The target is a DUF4240 domain-containing protein from unclassified Candidatus Omnitrophota.

Target sequence: MNEQEFWAYCDELRKYPGNYADGDRLPREIVIQMGELLLQKRVSPRAQTTIMMTLAHQWRSKEALKYLKAYNQMQDDEGMRIFTQFAIEECRW

Starting nanobody, numbered sequentially along the chain: EVQLVESGGGLVQPGGSLRLSCAASDYLDSFGFVGWYRQAPGKGREFVAAITYGGRTKYADSVKGRFTISRDNSKNTVYLQMNSLRAEDTAVYYCAAYPLENLGKSYWGQGTQVTVSS

This is the structural model for those sequences.
Amino acid sequence: MNEQEFWAYCDELRKYPGNYADGDRLPREIVIQMGELLLQKRVSPRAQTTIMMTLAHQWRSKEALKYLKAYNQMQDDEGMRIFTQFAIEECRW
Amino acid sequence: EVQLVESGGGLVQPGGSLRLSCAASDYLDSFGFVGWYRQAPGKGREFVAAITYGGRTKYADSVKGRFTISRDNSKNTVYLQMNSLRAEDTAVYYCAAYPLENLGKSYWGQGTQVTVSS
């Protein structure tokens, strides 16, 4: 999955807003693809934020949590670190 | 460019309360989060509290249960309600806003002094 494919997937999700709200589970392979994209340093800051929020909403997902924790270890930037910590806390619900 | 203006600081007795305000020159929904930090004389800056655009909050352990962060989108303002104040809360309090477009680019206010003294 690249950034253009990520945004296309997000647009598909918006067509079904009732399923996107309140903890709808993404397929495991999609979570993995988004997590791998997040760890690459080739995505825009806006895509990074959106992926983090998407993974945070995969409550108690081992895969989502693993990627968020790995991403947190890569951060030197205070804003990104704080936001990633919010995402980790939410994902553990 | 985003400008942040803090207000509401002052002198208060131990056990007292203050409410800090951070007025932003842009819509609050343009930020991933807004945070409060403080710096006491001779010490490093420390994190106090943060609120995300979605309303989730985070607090430093030292203020949890005493401080409450909130937001009012209609006024583009983030608040820090500080109750049960202690001498160790004495510091300059800063707000910082982190844009969704680039969370690494922060905007900071000038600070407001909070002094807790008998």

All structures and binding outcomes here are computed predictions, with no laboratory measurements behind them.

Binder Phe33, in CDR1, rests against the target's Gly79, Ile82 and Phe83. What does F33Y do?

Result: Computed binding goes down, so the starting design remains the parent, the best design so far. The variant has no reliable pose, but its added hydroxyl may be hard to bury against this nonpolar patch.

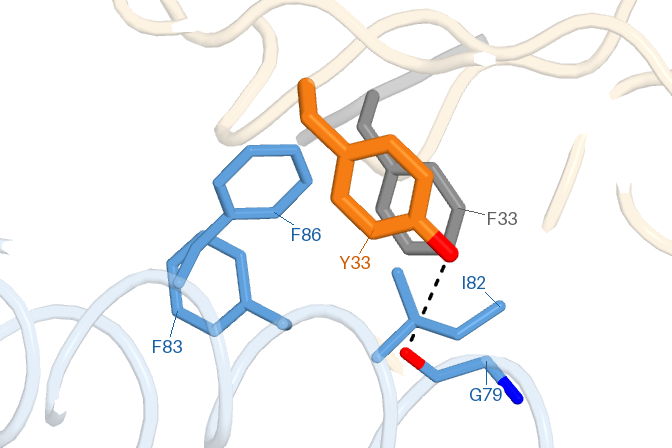
F33Y near target Gly79, Ile82, Phe83 and Phe86, with the old side chain gray, the new one orange and target residues blue. Dashes in these pictures mark polar contacts in a single prediction; the text follows the consensus of the predictions, so the two can differ.

In CDR3, binder Tyr98 lies against target Gly79. How does Y98W compare with the parent?

Result: Predicted binding is about the same, and Tyr98 stays. Tryptophan also covers Gly79, suggesting that either flat ring suits the backbone a glycine leaves exposed.

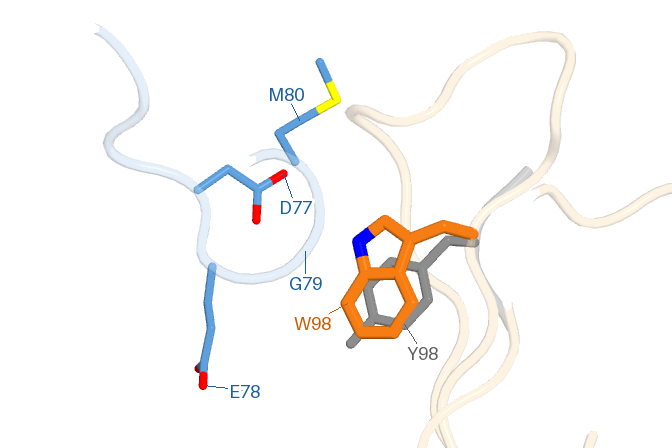
Y98W beside target Asp77, Glu78, Gly79 and Met80.

What if Y98Q replaces that same ring over target Gly79 with a flexible amide?

Result: The variant underperforms in silico and is dropped. Its placement is uncertain, though glutamine plausibly lacks the broad face needed to cover Gly79.

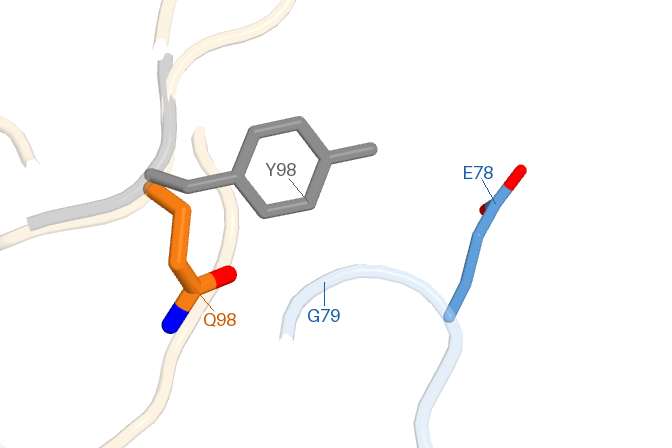
Y98Q overlaid on the parent's pose, near target Glu78 and Gly79.

Binder Ser30, in CDR1, makes no consistent contact with the target. What follows from S30R?

Result: This variant is predicted to bind more tightly and becomes the parent. Arg30 finds no lasting partner either, and the salt bridge from binder Arg45 to target Glu78 disappears. The contacts do not explain the gain.

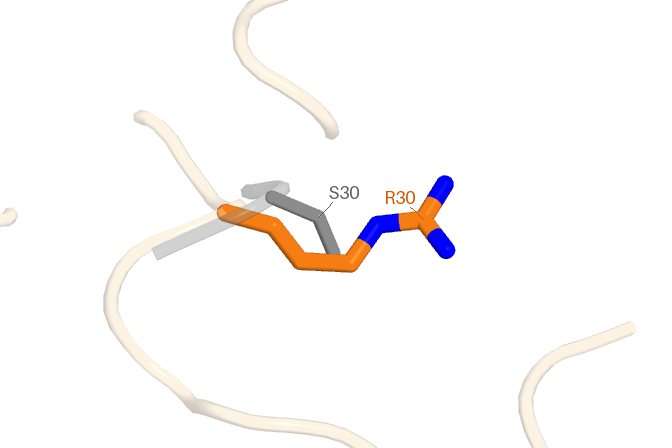
S30R, with no target residue near enough to draw.

Binder Ala50, in CDR2, sits against target Phe86. How does A50V, which adds two methyl groups, fare?

Result: Computed binding falls sharply, and Ala50 is retained. No dependable pose emerges. Alanine may already fill the space beside Phe86, leaving no room for a branched side chain.

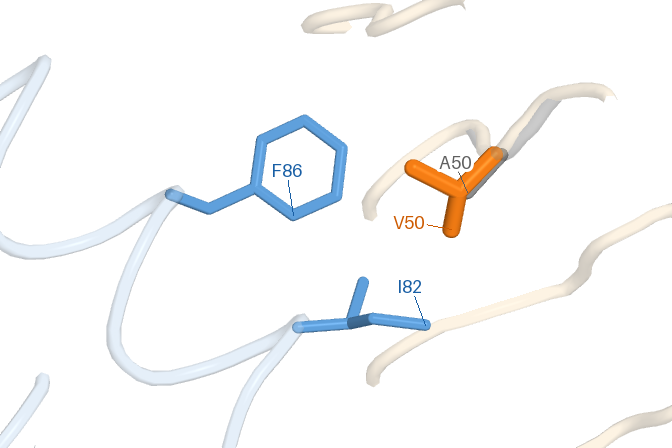
A50V superimposed on the parent's pose, beside target Ile82 and Phe86.

Binder Asn102, in CDR3, touches target Pro45. What happens when N102L substitutes a nonpolar side chain of similar size?

Result: The variant is predicted to bind far more weakly and is set aside. Its binding geometry is unresolved. Although proline is nonpolar, the asparagine amide may be needed to face water or support the loop's shape.

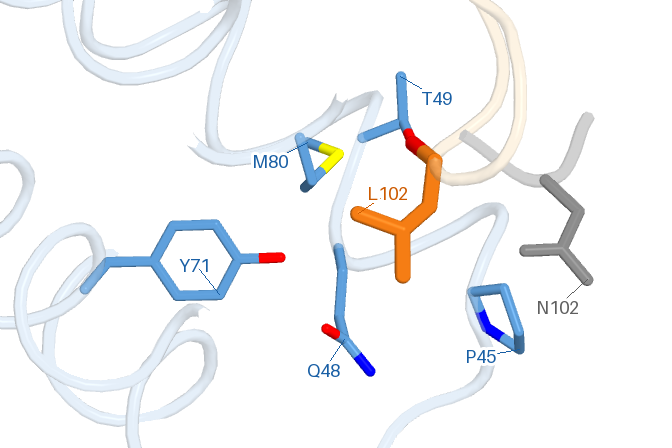
N102L among target Pro45, Gln48, Thr49, Tyr71 and Met80.

Binder Gly32, in CDR1, only grazes target Phe83. What is the effect of giving it a side chain with G32M?

Result: Predicted binding is much worse, so glycine stays. The variant cannot be placed reliably. Methionine may crowd the interface, or the loop may need a backbone conformation that favors glycine.

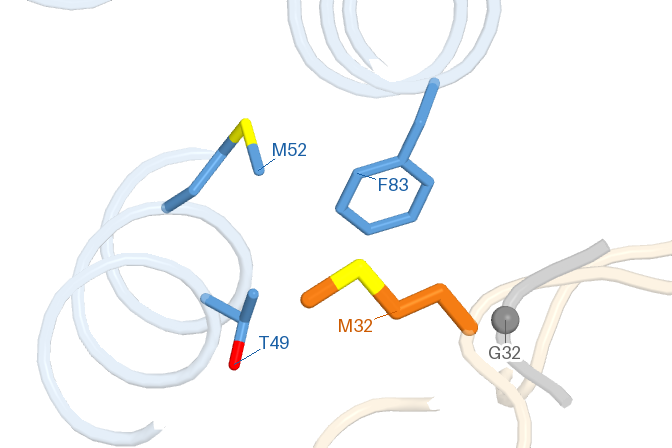
G32M near target Thr49, Met52 and Phe83.

Binder Gly104, in CDR3, makes only glancing contact with target Asp77 and Met80. What does G104T change?

Result: Computed binding goes up, and the mutation joins S30R in the parent. Thr104 now nestles against both Asp77 and Met80. Its methyl and hydroxyl groups probably suit this partly greasy, partly polar spot while filling space that glycine leaves empty.

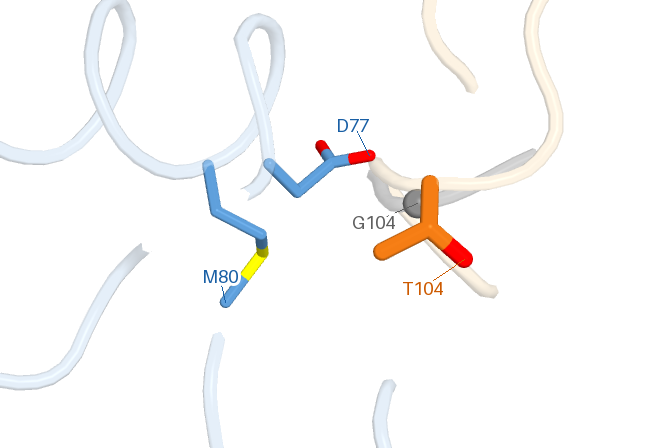
G104T next to target Asp77 and Met80.

Binder Leu100, in CDR3, leans on target Thr49 and hydrogen-bonds to it through the backbone. How does the isomer swap L100I perform?

Result: It outperforms the parent in silico and is carried forward. Ile100 keeps both interactions with Thr49, so the contacts alone give no reason. Branching closer to the backbone might steady the loop.

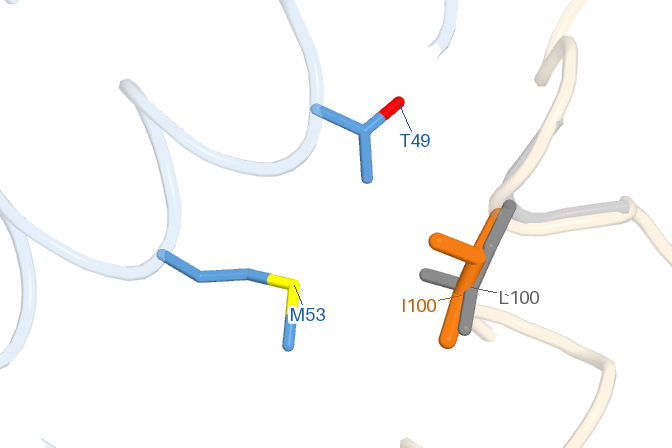
L100I alongside target Thr49 and Met53.

Binder Phe33 presents its ring to target Gly79, Ile82 and Phe83. What happens with F33L, which is nonpolar but not aromatic?

Result: Computed binding drops steeply, and Phe33 remains. There is no trustworthy pose, but leucine probably covers too little of the patch. Together with F33Y, this suggests a preference for an unadorned phenyl ring.

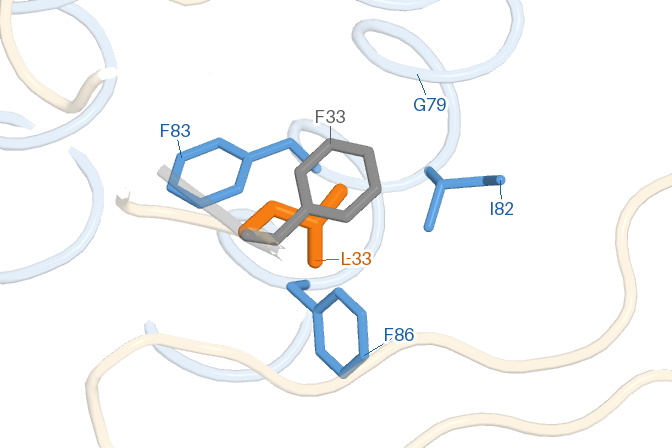
F33L facing target Gly79, Ile82, Phe83 and Phe86.

Binder Thr57, in CDR2, just brushes target Phe86. What comes of removing its methyl group with T57S?

Result: Predicted binding holds roughly level, and the parent keeps Thr57. Serine's contact with Phe86 is equally faint, so the methyl seems to contribute little.

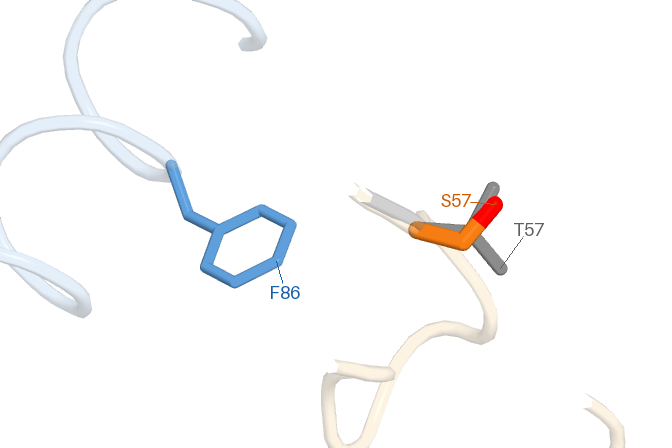
T57S near target Phe86.

Binder Glu101, in CDR3, forms a salt bridge and a backbone-to-backbone hydrogen bond with target Arg46. How does the shorter, neutral side chain of E101N fare?

Result: The variant is predicted to bind far worse and is discarded. The backbone bond survives, but a hydrogen bond to Arg46 replaces the salt bridge, and binder Ile100 loses its packing against target Thr49. Charge pairing likely helps anchor this stretch of the loop.

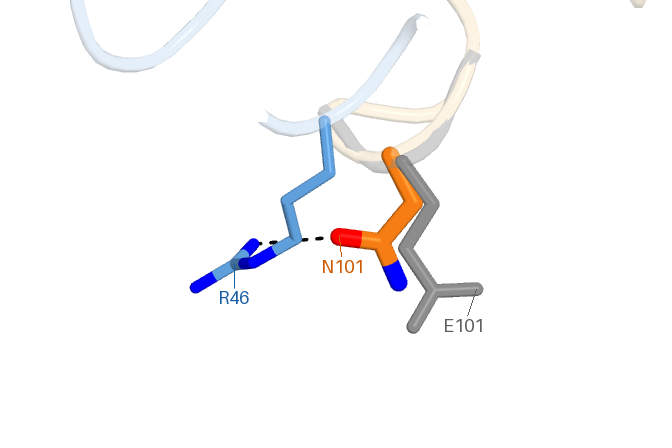
E101N opposite target Arg46.

Back at binder Asn102, which meets target Pro45, what does N102I do?

Result: It underperforms heavily in silico, leaving Asn102 in place. No clear pose is found. With both leucine and isoleucine faring poorly, loss of the amide is a likelier cause than the position of the branch.

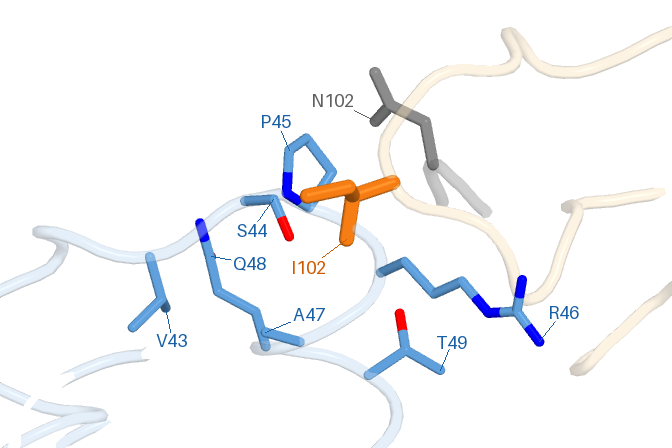
N102I overlaid on the parent's pose, along target Val43 through Thr49.

Binder Tyr98 covers target Gly79. What if Y98F removes its hydroxyl?

Result: Computed binding is essentially unchanged, and the mutation is not adopted. Phe98 still lies against Gly79, while binder framework residue Tyr37 gains a hydrogen bond to target Glu78. The hydroxyl at position 98 appears dispensable.

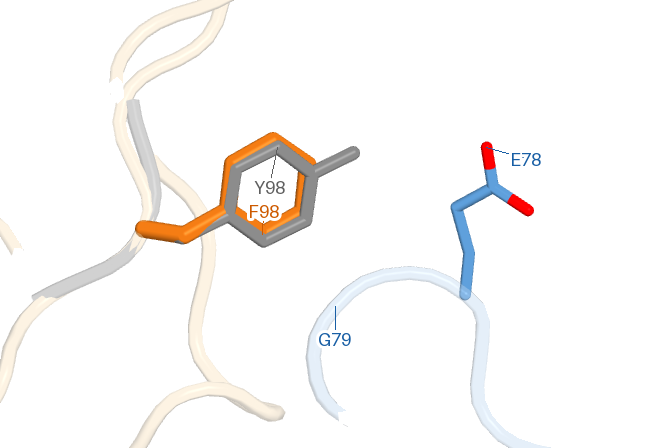
Y98F beside target Glu78 and Gly79.

How does Y98T fare, putting a small polar side chain where binder Tyr98 meets target Gly79?

Result: Much weaker binding is predicted, so Tyr98 stays. The pose is uncertain, but the series suggests that the ring matters: tyrosine, tryptophan and phenylalanine perform alike, whereas glutamine and threonine fall behind.

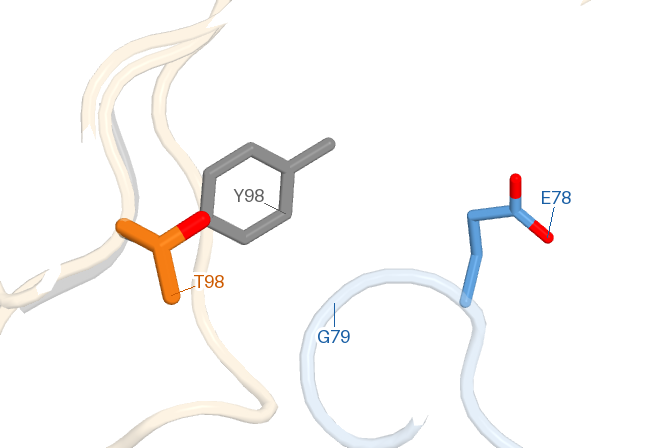
Y98T with target Glu78 and Gly79.

Binder Thr52, in CDR2, rests on target Phe86. What is the effect of T52N?

Result: The variant is predicted to bind better and becomes the parent. Asn52 maintains the contact with Phe86, which binder Phe33 now reaches too. A polar side chain without threonine's branch near the backbone may let these rings settle together.

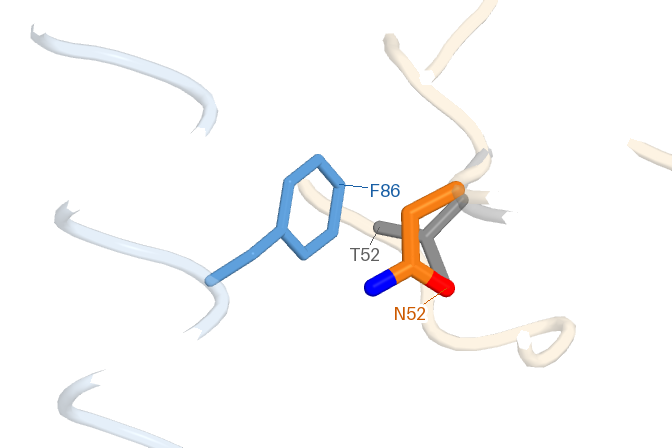
T52N against target Phe86.

With binder Asn52 now touching target Phe86, what does N52V do?

Result: Computed binding goes down by a wide margin, and Asn52 is kept. The variant has no convincing pose. Valine is shaped much like the tolerated threonine, which suggests that losing the polar group is an important part of the cost.

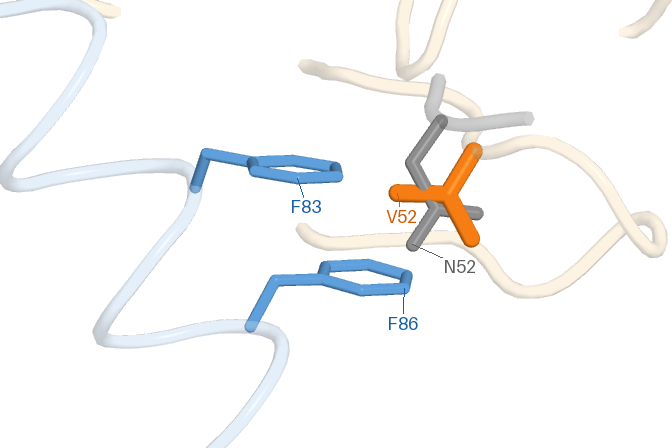
N52V near target Phe83 and Phe86.

The best design overall carries S30R, T52N, L100I and G104T. It is predicted to bind far better than the starting nanobody, with a confidently modelled interface.

Final sequence: EVQLVESGGGLVQPGGSLRLSCAASDYLDRFGFVGWYRQAPGKGREFVAAINYGGRTKYADSVKGRFTISRDNSKNTVYLQMNSLRAEDTAVYYCAAYPIENLTKSYWGQGTQVTVSS

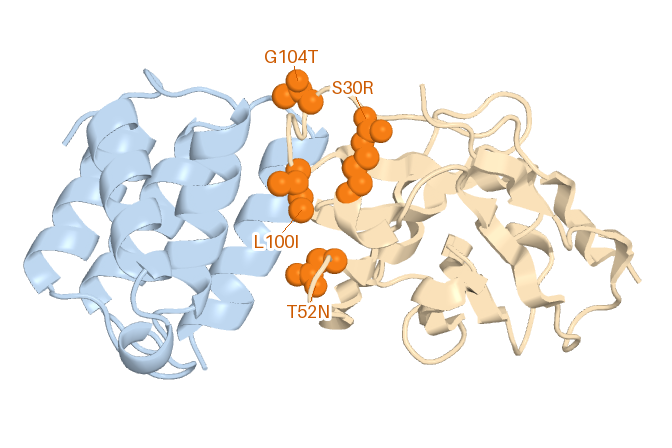
The final complex, with the target pale blue, the binder pale orange and the side chains that differ from the start as orange spheres.

The predictions favor a binder that fits closely over the target's helical patch of Gly79, Ile82, Phe83 and Phe86. On the binder, that means phenylalanine at 33, an aromatic ring at 98, a small alanine at 50 and a polar residue at 52, preferably asparagine. Binder Phe47, Tyr53 and Leu103 extend the nonpolar contact, though no variant tests them.

Around that patch, the models favor binder Glu101 paired with target Arg46, Ile100 against target Thr49, Asn102 beside target Pro45, and Thr104 against target Asp77 and Met80. Binder Arg56 and Lys58, also untested, form salt bridges with target Glu90 and Glu89 respectively. Arginine is favored at binder position 30 without any clear contact to explain it.

For predicted binding, the changes to avoid in the binder are added bulk at 32 or 50, nonpolar replacements at 52 or 102, tyrosine or leucine at 33, loss of the ring at 98 and loss of the negative charge at 101.